The binder covers a patch of an archaeal SAM-dependent methyltransferase where arginine-rich strands lie beside proline-rich loops. All structures and effects on binding described here are computed, and none has been tested experimentally.

Target: MSGDDPTRIRSLAVTAEDLLAALEANARRDAGAVLRVTPPFSGRMRARLHLAGAEGGYDATPRPLHVAPERFLTEDAPAFPSVDETEDDLRSAPDETYTPERHRERHEQRVDAWRSAVREHVREETTVETPAGEVAVTVSLLG

Starting minibinder, 67 residues in three helices, our initial working design: NFSFEEFFGGNEDIMTEEQFEMAMYFYLKAYIKFFKKQMGDSKAFKERKKDFKEDMKEYKKEILARR

In silico complex, binder last:
Amino acid sequence: MSGDDPTRIRSLAVTAEDLLAALEANARRDAGAVLRVTPPFSGRMRARLHLAGAEGGYDATPRPLHVAPERFLTEDAPAFPSVDETEDDLRSAPDETYTPERHRERHEQRVDAWRSAVREHVREETTVETPAGEVAVTVSLLG
Amino acid sequence: NFSFEEFFGGNEDIMTEEQFEMAMYFYLKAYIKFFKKQMGDSKAFKERKKDFKEDMKEYKKEILARR
């Protein structure tokens, strides 16, 4: 059937919300979050947030594709802020006193800045691994 | 025969994102009925139907957010 071949895909769209949620879940909890592409496959597809451990065995074929969220990012994309680095910075600042509340607030500010920065580091094109081989796709960031 | 190409007529590349979301919502809805006829009430059908319904939910949410 024509919808069974993932190498037909030419473009993937992903929302900023789903991409960021996958990246955050992986950075915070090592969740195995991916962007999932559900058959039937066609030239224009959507990749959507899928959190690991949601379902048991999958009998239907073809199987959905799982794309690591990092595949959508350029190599110079910023890393998720380190909680420990934020603490170190606060404890090293000569004119600030460390408190857990300041730690939390400063980290939230860094995460917010990271969210904005990641949006500027989304690839225009990437490759996706499929059971039928690698396929080159254009990327559209929605939202 | 029910296929993406027959449903979209080759127009998917020129559709706006909203037009595509709308078309995809109805395509998946129709495809569930077609796929049930092909596969019966099998485990494979139920798995694919769950995926289709999740996709439809997301498309509907995006369509409504544009209003």

With arginine in place of binder Glu17 and serine in place of Asp55, predicted binding drops sharply. Glu17, on helix 2, pairs with target Arg44 and Arg46, and Asp55, on helix 3, with target Arg48. The variant has no reliable pose, plausibly because both acids are gone.

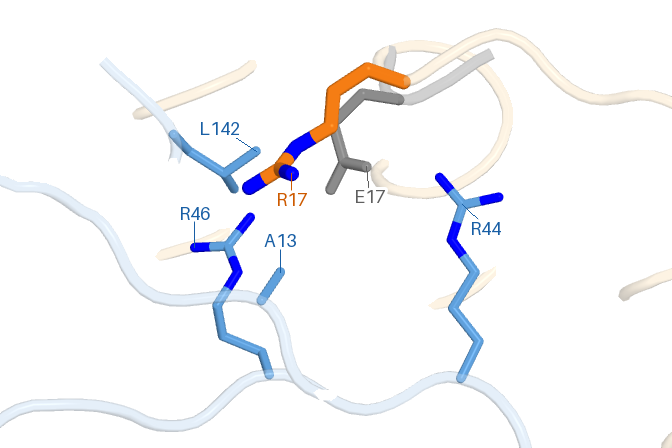
Arginine replacing Glu17, overlaid on the earlier pose near target Arg44 and Arg46 (old side chain gray, new orange, target blue). Dashes in these pictures mark polar contacts in a single prediction; the text counts only contacts that most of the models share.

Valines in place of Glu47 and Arg48 on helix 3 bring a large decline in predicted affinity. Glu47 hydrogen-bonds to the backbone of target Asp59 and Ala60, and binder Arg48 to target Tyr58 and the Pro62 backbone. Valine side chains cannot make these bonds, and placement becomes uncertain.

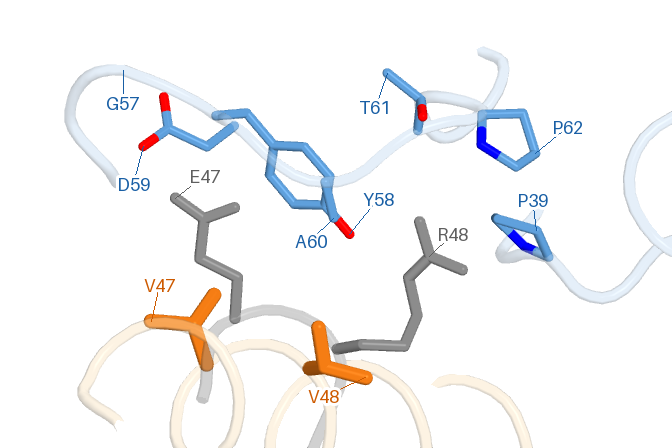
Valines at 47 and 48, overlaid near target Tyr58 through Pro62.

Glutamine in place of Tyr31, with lysine in place of Asp55, is modelled as strongly affinity-reducing. Tyr31, on helix 2, rests against target Pro40. No dependable pose emerges, but lysine would face target Arg48 with a like charge.

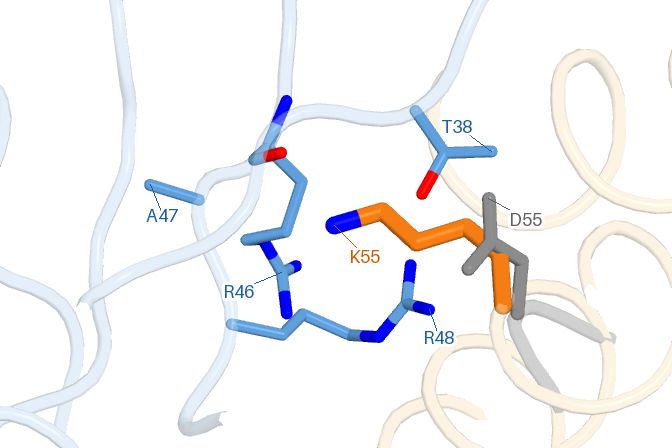
Lysine replacing Asp55, overlaid near target Arg46 and Arg48.

Given aspartate in place of Met15 and arginine in place of Glu62, computed binding falls steeply. The loop backbone at Met15 bonds to target Arg44, while Glu62 on helix 3 pairs with target Arg46. The pose is unresolved, perhaps through repulsion at 62.

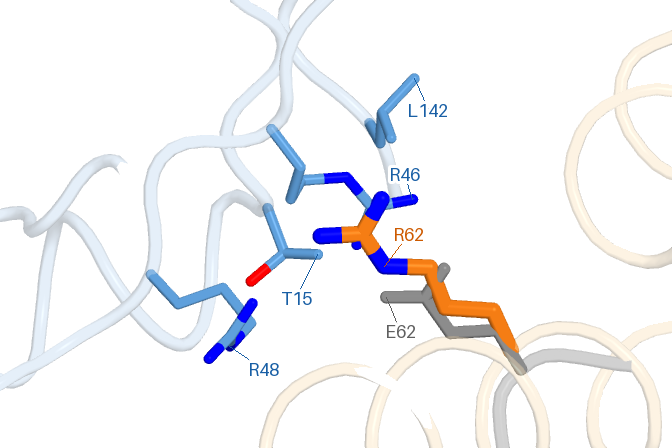
Arginine replacing Glu62, overlaid near target Arg46 and Arg48.

Aspartate in place of Glu17 and arginine in place of Glu21 put expected affinity far below the working design's. Both helix 2 glutamates engage target Arg46. Shortening one and reversing the other's charge may explain why no convincing complex forms.

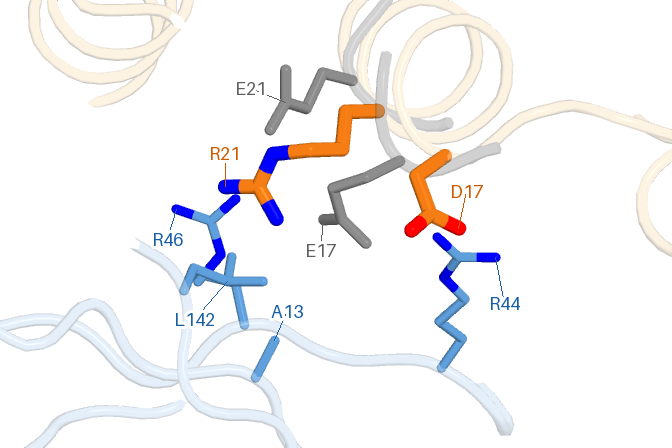
Aspartate at 17 and arginine at 21, overlaid near target Arg44 and Arg46.

Methionine in place of Tyr31, with tyrosine in place of Lys50, is predicted to enhance affinity. Met31 keeps the contact with target Pro40, which gains binder Phe35 as a neighbour and loses Tyr27. Position 50 on helix 3 has no steady contact either way, so the contacts leave the cause open. Both substitutions enter the working design.

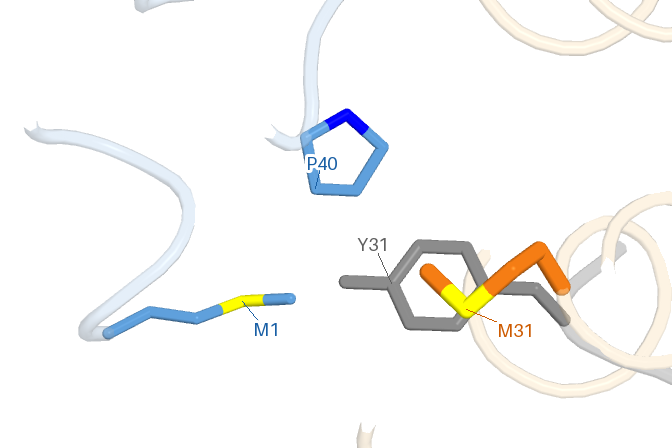
Methionine replacing Tyr31, beside target Met1 and Pro40.

With tyrosine back in place of Met31 and isoleucine in place of Phe52 on helix 3, predicted binding rises greatly. Both positions still touch target Pro40, now joined by binder Tyr27 and Leu28 as Phe35 leaves it. The smaller isoleucine may let the helices close around the proline, though neither substitution is tested alone. This becomes the working design.

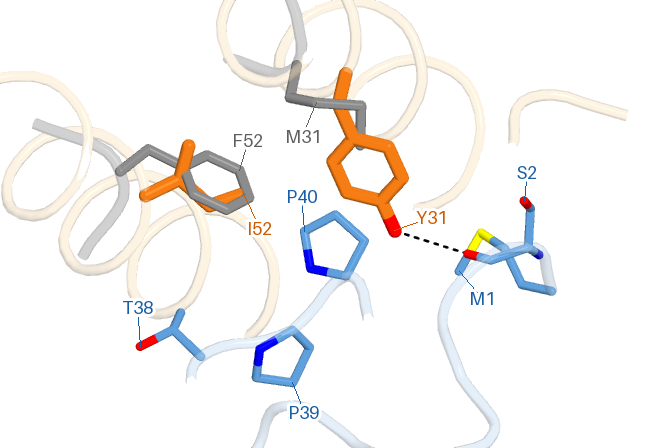
Isoleucine at 52 and tyrosine at 31, around target Pro39 and Pro40.

Phenylalanine in place of Glu47 and glutamate in place of binder Arg48 cause a steep decline in modelled affinity. The pose is uncertain, but phenylalanine cannot supply Glu47's hydrogen bonds, and glutamate cannot donate arginine's to the target loop.

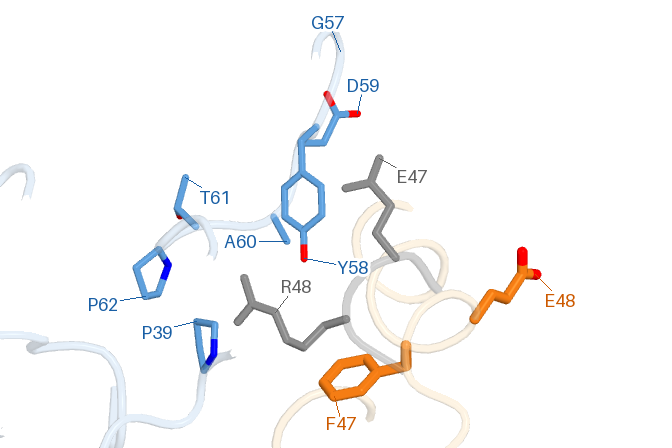
Phenylalanine at 47 and glutamate at 48, overlaid near target Tyr58 through Pro62.

Arginine in place of loop residue Glu12, with aspartate in place of Glu17, is computed to be strongly affinity-reducing. Position 12 lets go of target Arg44. Asp17 keeps that arginine but loses target Arg46 and Leu142, suggesting that reach matters alongside charge.

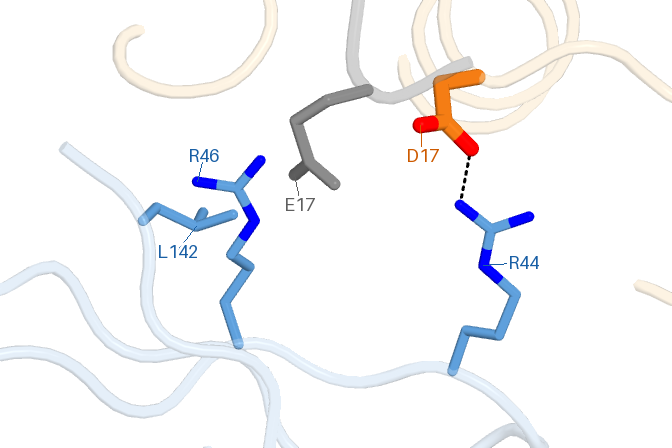
Aspartate replacing Glu17, with target Arg44, Arg46 and Leu142.

Given phenylalanine in place of Tyr31 and lysine in place of binder Arg48, expected binding drops heavily. Phe31 still meets target Pro40. Lysine bonds to the backbone of target Thr61 but gives up target Pro39, Tyr58 and Pro62, so losing arginine's broad, branched head is the likelier cause.

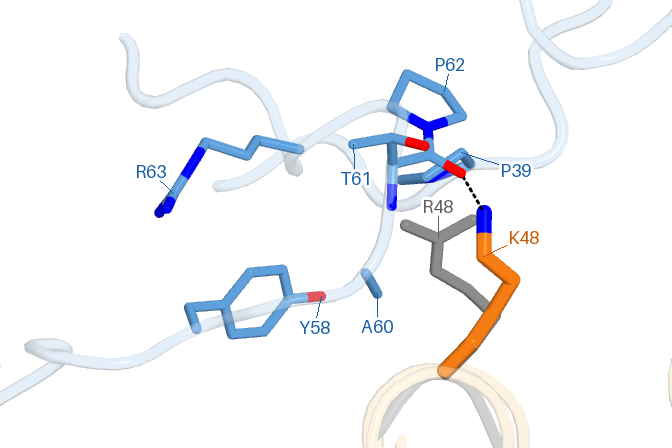
Lysine replacing binder Arg48, among target Pro39, Tyr58, Thr61 and Pro62.

Tyrosine in place of Phe35 on helix 2 and methionine in place of Ile52 lower predicted affinity. They keep their respective target partners, Met1 and Pro40, so the contacts do not explain the decline.

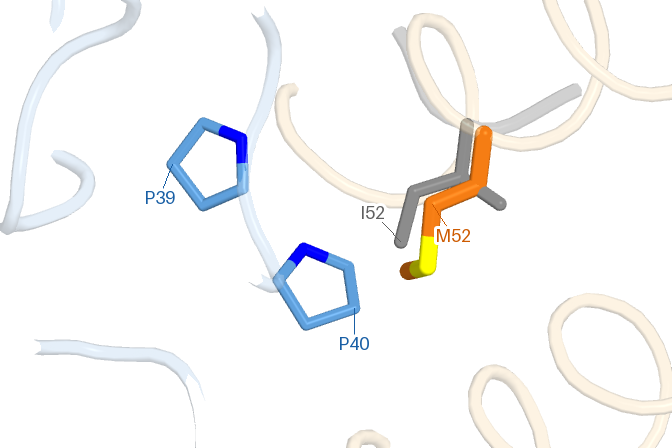
Methionine replacing Ile52, beside target Pro39 and Pro40.

The variant with isoleucine in place of Glu17 and histidine in place of Asp55 is modelled as much weaker. It finds no settled pose, probably because neither side chain can replace the salt bridges to target Arg44, Arg46 and Arg48.

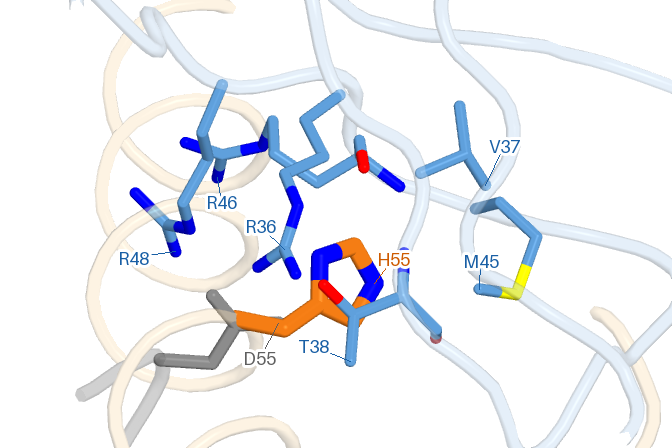
Histidine replacing Asp55, overlaid near target Thr38 and Arg48.

With valine in place of Asp51 and tryptophan in place of Asp55, computed binding plunges. Asp51, on helix 3, pairs with target Arg36 and hydrogen-bonds to target Tyr58. Placement is unreliable, but these hydrophobic replacements would deprive target Arg36 and Arg48 of acidic partners.

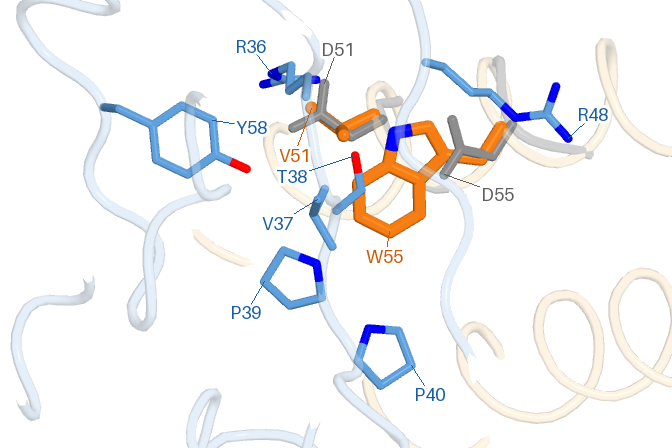
Valine at 51 and tryptophan at 55, overlaid near target Arg36, Arg48 and Tyr58.

Methionine in place of Gln38 on helix 2 and glycine in place of Asp55 leave expected affinity far below the working design's. Position 38 loses target Met1, and glycine only grazes target Arg48 where aspartate made a salt bridge. Glycine may also loosen the helix.

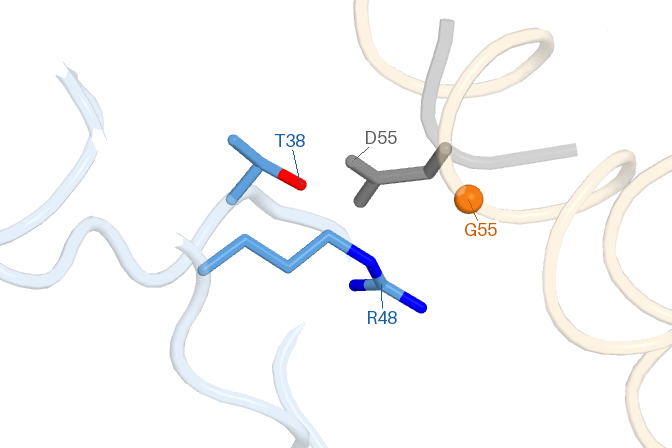
Glycine replacing Asp55, with target Thr38 and Arg48.

Tryptophan in place of Glu21, with tyrosine in place of Glu47, is predicted to be strongly affinity-reducing. Bulky rings replace acids that engage target Arg46 and the backbone of target Asp59 and Ala60. Without a trustworthy pose, lost pairing and crowding both remain possible.

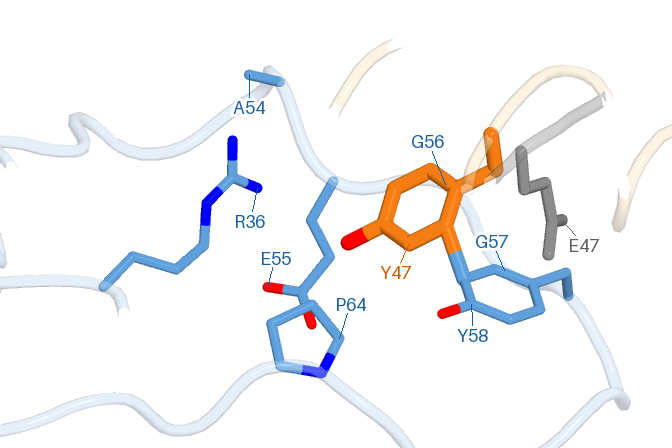
Tyrosine replacing Glu47, with target Arg36, Gly57 and Tyr58.

Given glutamates in place of Gln38 and Ala44, modelled binding stays about level. Glu38 still touches target Met1, and Glu44, on helix 3, keeps target Ala60 while losing Asp59. Both positions appear tolerant of charge, but the working design is unchanged.

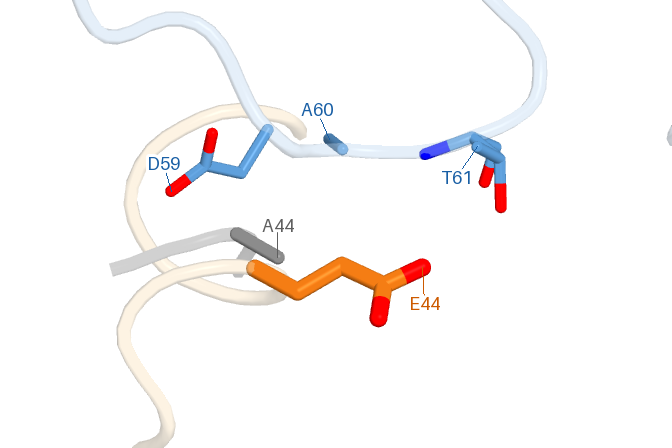
Glutamate replacing Ala44, beside target Asp59, Ala60 and Thr61.

Glutamate in place of Gln38 and arginine in place of Ile52 bring a large decline in computed affinity. No clear pose results. Since Glu38 is tolerated in the previous variant, suspicion falls on arginine, a charged group where isoleucine meets the nonpolar ring of target Pro40.

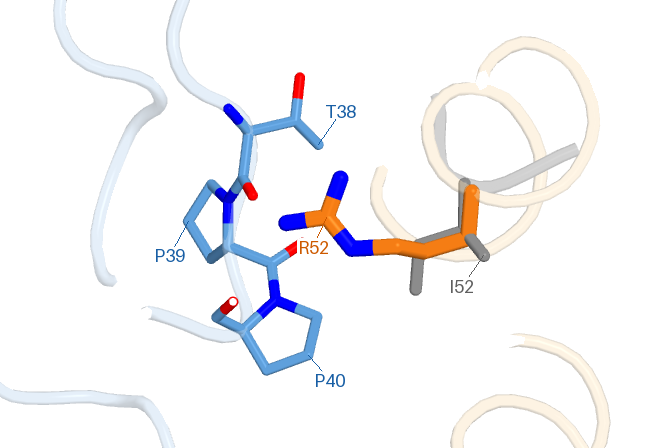
Arginine replacing Ile52, overlaid near target Thr38, Pro39 and Pro40.

Tyrosine in place of loop residue Asp13, with tryptophan in place of Met39 on helix 2, is predicted to weaken affinity greatly. Asp13 only brushes target Arg44, whereas tyrosine lies against target Arg10 and Gly43. Position 39, previously without a steady partner, just reaches target Met1. Meanwhile Gln38 loses that methionine and binder Glu5 loses its bond to target Gly43, so the added bulk may disturb neighbouring contacts.

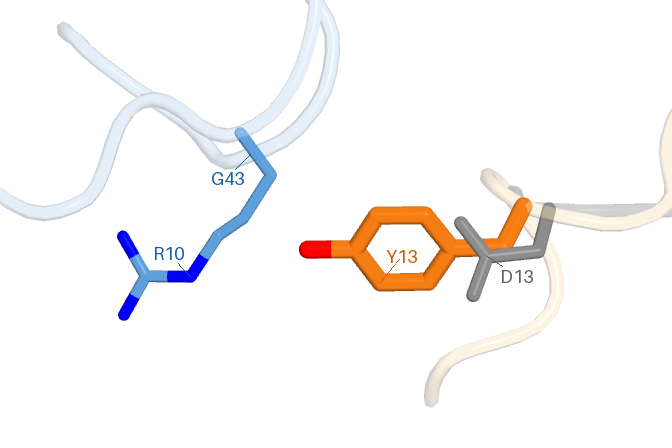
Tyrosine replacing Asp13, beside target Arg10 and Gly43.

The best design overall carries tyrosine in place of Lys50 and isoleucine in place of Phe52, and is predicted to bind far better than the start: NFSFEEFFGGNEDIMTEEQFEMAMYFYLKAYIKFFKKQMGDSKAFKERKYDIKEDMKEYKKEILARR

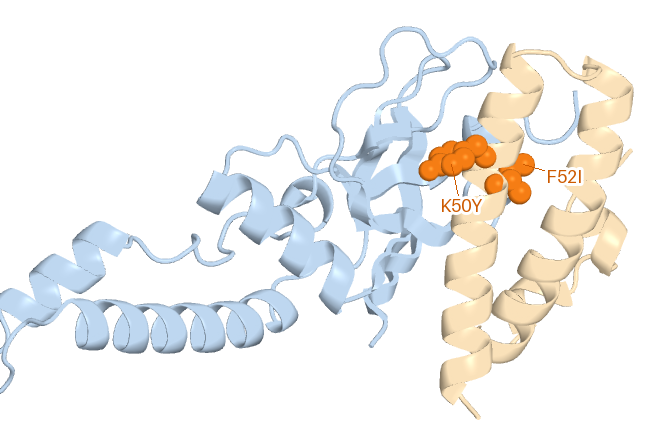
The final complex, target pale blue and binder pale orange, with side chains that differ from the start as orange spheres.

The predictions favor a binder that meets the target's strands with acids: Glu17, Glu21 and Glu62 around target Arg44 and Arg46, Asp51 at target Arg36, and Asp55 at target Arg48. They also favor binder Glu47 and Arg48, whose side chains hydrogen-bond to the target loop from Tyr58 to Pro62. Target Pro40 appears best served by a hydrophobic cradle of binder Tyr27, Leu28, Tyr31 and a compact Ile52.

Because the substitutions come in pairs, individual roles remain inferences. Still, the predictions argue against removing or reversing those acids, shortening Glu17, exchanging binder Arg48 even for lysine, placing charge at 52, or adding large rings at 13 and 39 together.